Client: The target is peptidoglycan-associated lipoprotein from Pseudomonas putida: CSSKGGDNAGEGAAVDPNAGYGANTGAVDGSLSEEAALRAITTFYFEYDSSDLKPEAMRALDVHAKDLKANGNRVVLEGNTDERGTREYNMALGERRAKAVQRYLVLQGVSPAQLELVSYGEERPVATGNDEQSWAQNRRVELRK

The starting minibinder is: SELSPADQKALIQMFLKFQAGSHDMLDRRRREAGGDGRAAADVDRLEERIEAMIERMFHAIARLLN

Consultant: All structures and effects here are computed rather than measured, resting on a model's rating of the predicted interface.

Client: The first trial puts valine in place of the binder's Ile61. What happens?

Consultant: It ranks about the same. Both side chains reach from helix 2 to the target's Leu107, so this contact seems to tolerate a slightly smaller hydrophobic group. The starting design remains the current lead.

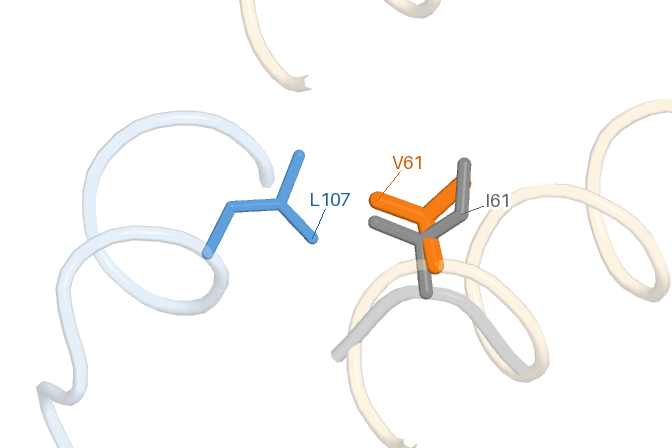
Valine in place of Ile61 beside target Leu107, with the old side chain gray, the new one orange and the target blue. These views use one predicted model apiece and draw its polar contacts as dashes; the text goes by what most predictions agree on, which may be fewer bonds.

Client: What about tyrosine in place of Phe15, with tryptophan in place of Glu51?

Consultant: The pair is predicted to be harmless, but brings no gain and is not kept. On helix 1, Tyr15 preserves the ring's packing against target Arg103 and Leu107 and adds a hydrogen bond to that arginine. On helix 2, Glu51 only grazes Arg103, and tryptophan finds no lasting partner. Extra hydrogen bonds need not improve a design.

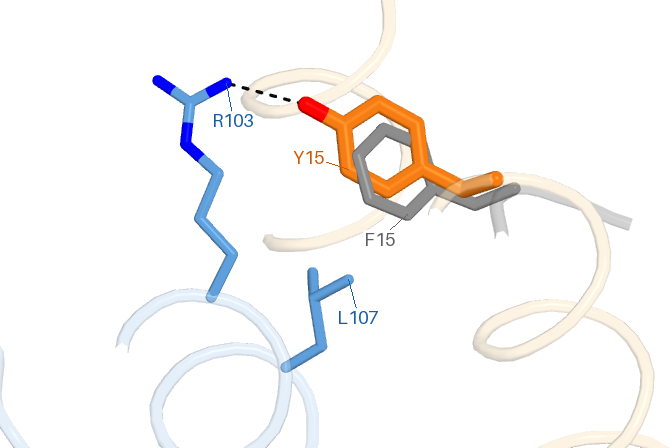
Tyrosine in place of Phe15, with target Arg103 and Leu107.

Client: And aspartate in place of Glu51, plus glutamine in place of Ile54?

Consultant: The ranking hardly moves, so the current lead stays. Both original residues just brush target Arg103, and neither replacement holds a contact, suggesting that these helix 2 positions contribute little directly.

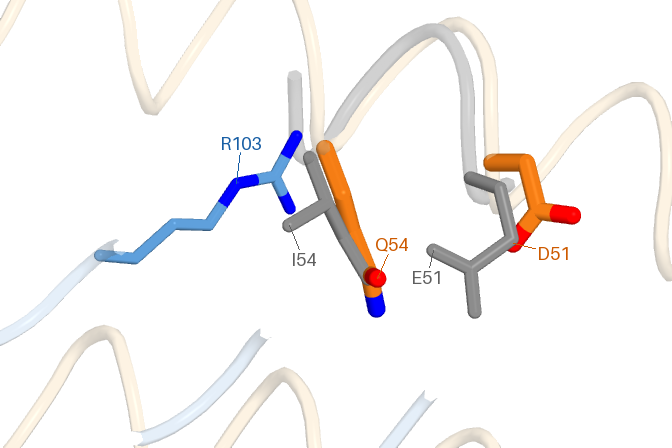
Aspartate in place of Glu51 and glutamine in place of Ile54, with target Arg103.

Client: How does tyrosine in place of Asp27 fare?

Consultant: It performs about equally in silico and is set aside. Asp27, on helix 1, forms a salt bridge with target Arg96 but sits near the target's negatively charged Asp49. Tyrosine gives up both the attraction and the repulsion to rest against target Tyr89. Elsewhere, binder Asp24 pairs with Arg96, while binder Phe15 loses its packing. The gains and losses may cancel.

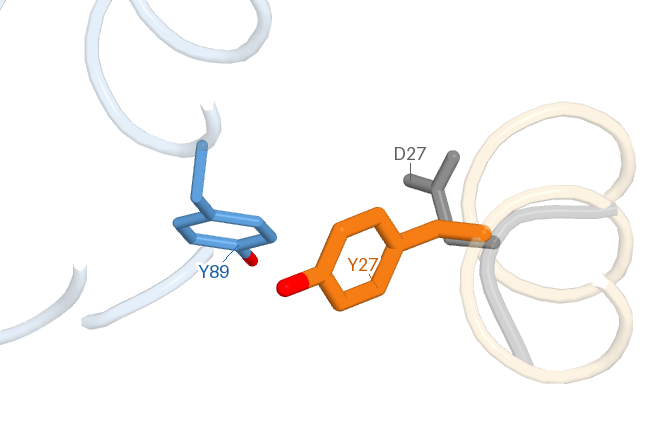
Tyrosine in place of Asp27 near target Tyr89, with the old binder laid onto the new pose.

Client: What comes of glutamine in place of His23 and phenylalanine in place of Leu65?

Consultant: That design is far less likely to bind, by the model, and is dropped. In the current lead, His23 lies against target Arg96 and Leu65 against target Leu107. The variant cannot be placed reliably on the target, so there are no new contacts to explain the loss or single out either mutation.

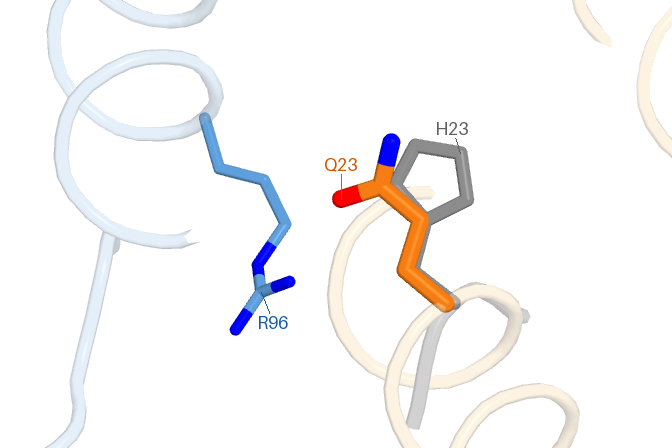
Glutamine in place of His23 near target Arg96, with the old binder laid onto the new pose.

Client: Suppose glutamine in place of His23 comes with tyrosine in place of Asp27?

Consultant: This combination ranks better and becomes the current lead. Gln23 lies against target Arg96, as histidine does. Tyr27 trades aspartate's charge interactions for packing against target Tyr89 and Ala92 and a hydrogen bond to the Tyr89 backbone. Binder Leu16 and Lys17 gain contacts too. Since tyrosine alone changes little, glutamine appears to help in its company, perhaps by letting helix 1 settle differently.

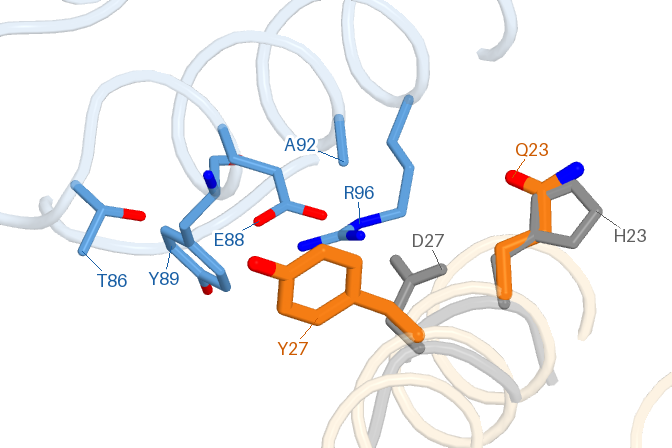
Glutamine in place of His23 and tyrosine in place of Asp27 near target Tyr89, Ala92 and Arg96, with the old binder overlaid on the new pose.

Client: From there, what about histidine in place of Gln23 and phenylalanine in place of Ile54?

Consultant: It underperforms badly in silico, and neither mutation is kept. His23 adds a hydrogen bond to target Arg96, while position 54 still only skims target Arg103. Binder Leu16 loses its packing with target Leu53 and Arg103, as does binder Lys17 with target Asp52. Those losses may matter, but this trial cannot separate the mutations.

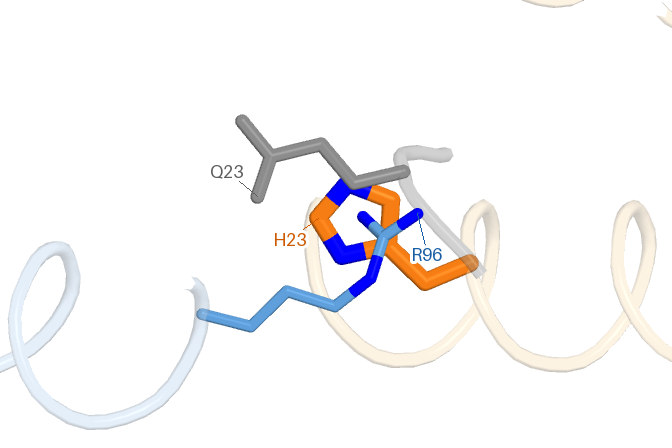
Histidine in place of Gln23, with target Arg96.

Client: And isoleucine in place of Phe58, alongside asparagine in place of Ala62?

Consultant: The pair ranks worse, leaving the current lead unchanged. Phe58 spans target Arg103, Val106 and Leu107 from helix 2, whereas the smaller isoleucine misses Val106. Asn62, like alanine, makes only glancing contact. Reduced coverage or a polar amide beside this hydrophobic patch could each be responsible.

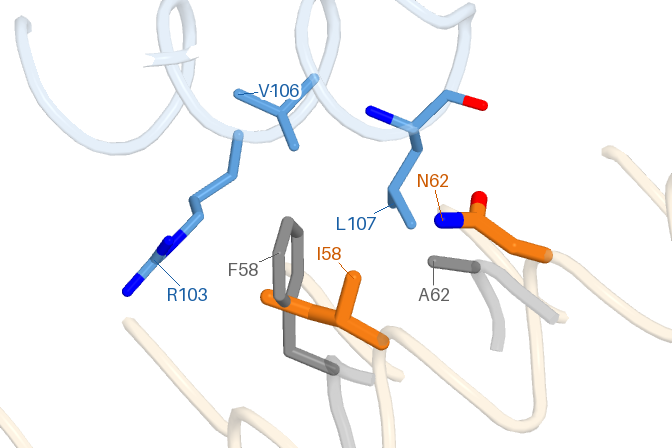
Isoleucine in place of Phe58 and asparagine in place of Ala62, with target Arg103, Val106 and Leu107.

Client: What about aspartate in place of Glu55 and methionine in place of Ala62?

Consultant: Together they are predicted to be helpful, and both enter the current lead. Asp55 retains glutamate's salt bridge to target Arg103. Where alanine scarcely reaches target Leu107, methionine settles against both it and Val106. A long, flexible, nonpolar side chain plausibly suits that patch, though this trial alone cannot assign the credit.

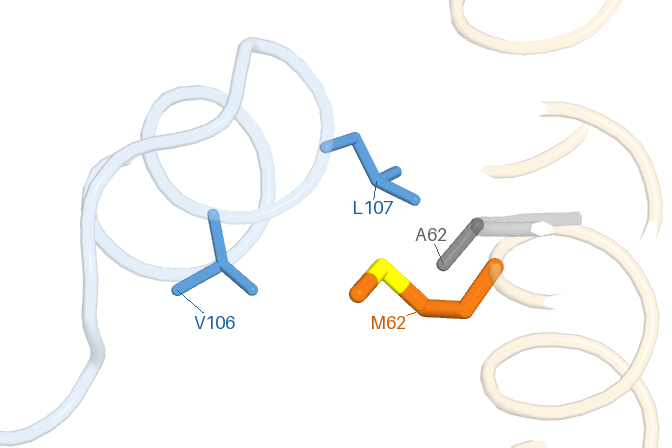
Methionine in place of Ala62, with target Val106 and Leu107.

Client: How about histidine in place of Gln23, with glutamate in place of Asp55?

Consultant: By the model, this variant is much less likely to bind, so it is not carried forward. Position 55 keeps its salt bridge to target Arg103, and His23 again adds a hydrogen bond to target Arg96. However, binder Asp24 loses its salt bridge to Arg96 and a hydrogen bond to target Ser51, which may outweigh the new bond.

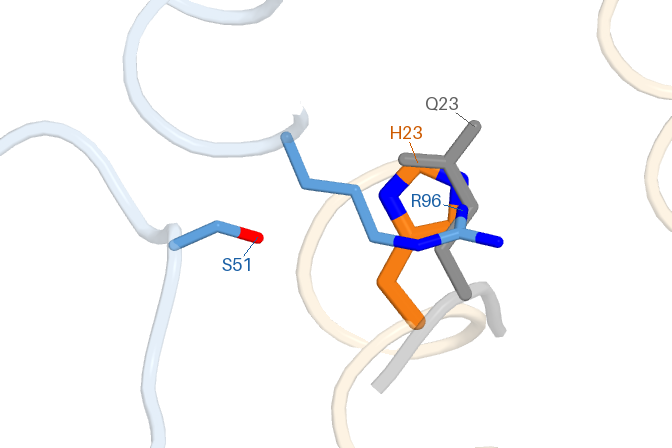
Histidine in place of Gln23, with target Ser51 and Arg96.

Client: And glutamate in place of Asp55 by itself?

Consultant: It outperforms the current lead in silico and takes over. Either acid pairs with target Arg103, and binder Asp24 gains packing against target Ser51. Glutamate's longer reach may allow a better fit, though the contacts explain little.

The result also clarifies earlier trials. Histidine at 23 accounts for the preceding loss, possibly by disturbing its neighbor Asp24. Met62 accounts for the gain it shares with Asp55, since it is now the only difference from the lower-ranked design of the sixth trial.

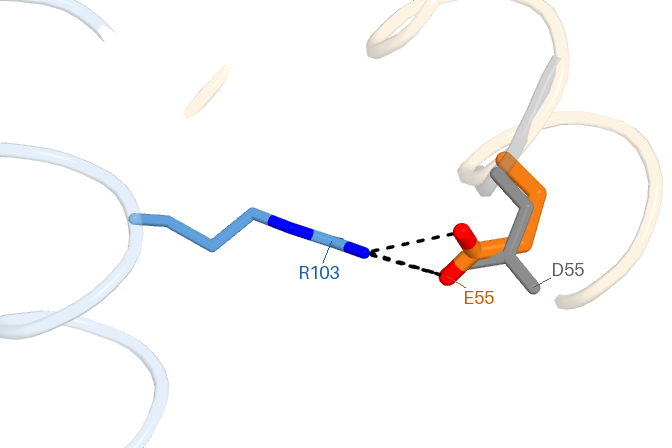
Glutamate in place of Asp55, with target Arg103.

Client: What does histidine in place of Asp24 do?

Consultant: It is predicted to be very harmful and is rejected. From helix 1, Asp24 nestles against target Ser50 and Ser51, hydrogen bonds to the side chain and backbone of Ser51, and pairs with target Arg96. Histidine merely leans on target Tyr89 and Arg96, and the binder shifts, losing packing through Phe15. A small, negatively charged group seems necessary to link this target loop with the arginine.

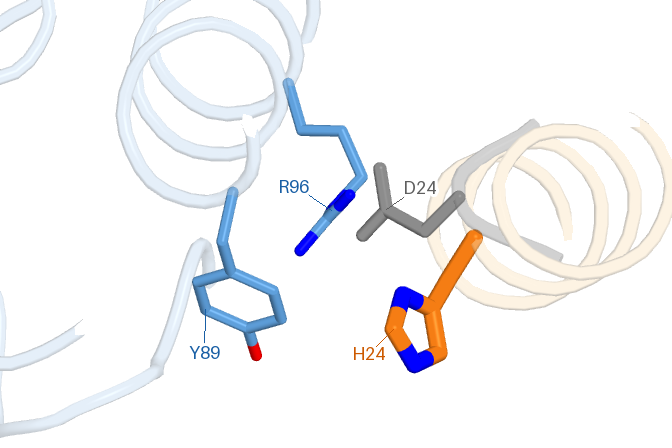
Histidine in place of Asp24 near target Tyr89 and Arg96, with the old binder laid onto the new pose.

Client: What about aspartate in place of Tyr27 and lysine in place of Met62?

Consultant: That ranks far worse, and the current lead stands. Asp27 hydrogen bonds to target Tyr89 and forms a salt bridge with target Arg96, but sacrifices the ring's packing against both and against target Ala92. Lys62 keeps target Val106, loses Leu107 and brings a charge to a nonpolar surface. Either mutation, or both, could cause the drop.

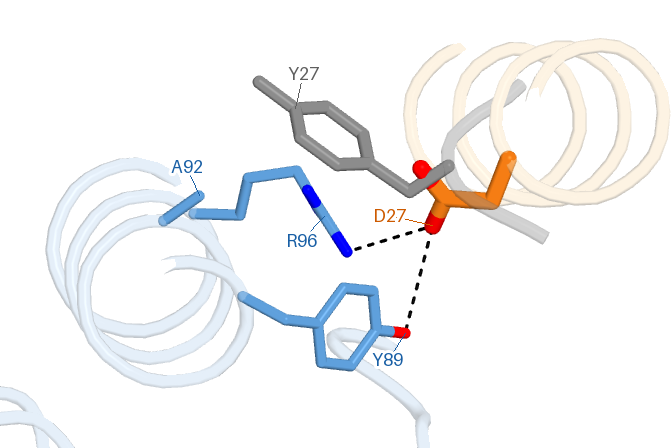
Aspartate in place of Tyr27, with target Tyr89, Ala92 and Arg96.

Client: And tryptophan in place of Arg28, with glutamine in place of Arg31?

Consultant: The design underperforms slightly in silico, so both arginines stay. Each forms a salt bridge with target Asp49, and Arg31 also engages target Ser3, Lys4 and Tyr89. Trp28 instead rests on Tyr89, while Gln31 hardly reaches target Glu88. New contacts from binder Gln13 and Leu16 to target Leu53 may soften the loss of charge pairing.

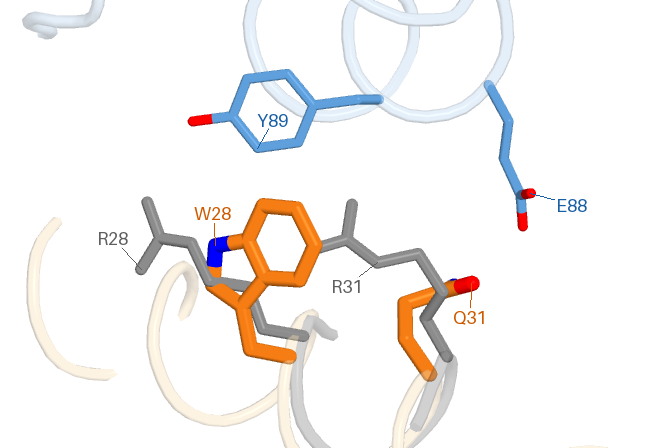
Tryptophan in place of Arg28 and glutamine in place of Arg31 near target Glu88 and Tyr89, with the old binder overlaid on the new pose.

Client: Which design is best overall?

Consultant: The one from the eleventh trial, carrying glutamine in place of His23, tyrosine in place of Asp27 and methionine in place of Ala62. It ranks far better than the start, and its interface is predicted with confidence.

Its sequence is: SELSPADQKALIQMFLKFQAGSQDMLYRRRREAGGDGRAAADVDRLEERIEAMIERMFHAIMRLLN

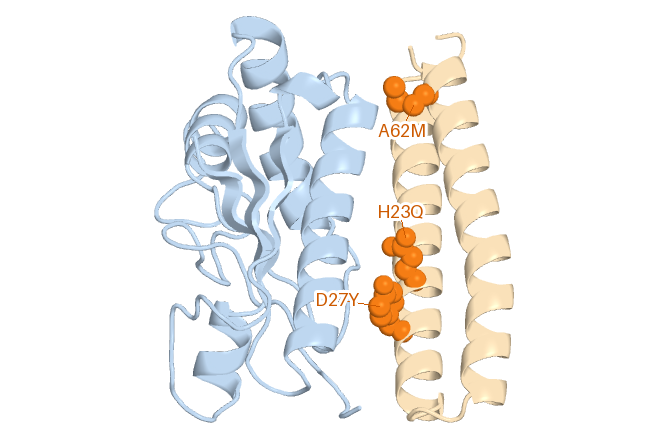
The final complex, with the target pale blue, the binder pale orange and side chains that differ from the start as orange spheres.

Client: So what does this target want from a binder?

Consultant: The predictions favor hydrophobic coverage of target Tyr104, Val106 and Leu107, supplied by binder Ile12, Phe15, Leu16, Phe58, Ile61, Met62 and Leu65. A long nonpolar side chain helps at 62, while valine suffices at 61. Nearby, target Arg103 takes a hydrogen bond from binder Gln19 and a salt bridge from position 55, preferably glutamate.

Around target Tyr89 and Arg96, they favor binder Gln23 together with an aromatic Tyr27, plus Asp24 to connect Arg96 with target Ser51. Binder arginines at 28 and 31, facing target Asp49, are mildly preferred as a pair.

They argue most clearly against histidine at 24, or at 23 alongside Tyr27. With less certainty, because those mutations come in pairs, they also discourage shrinking Phe58, enlarging Leu65 or placing a polar or charged residue at 62.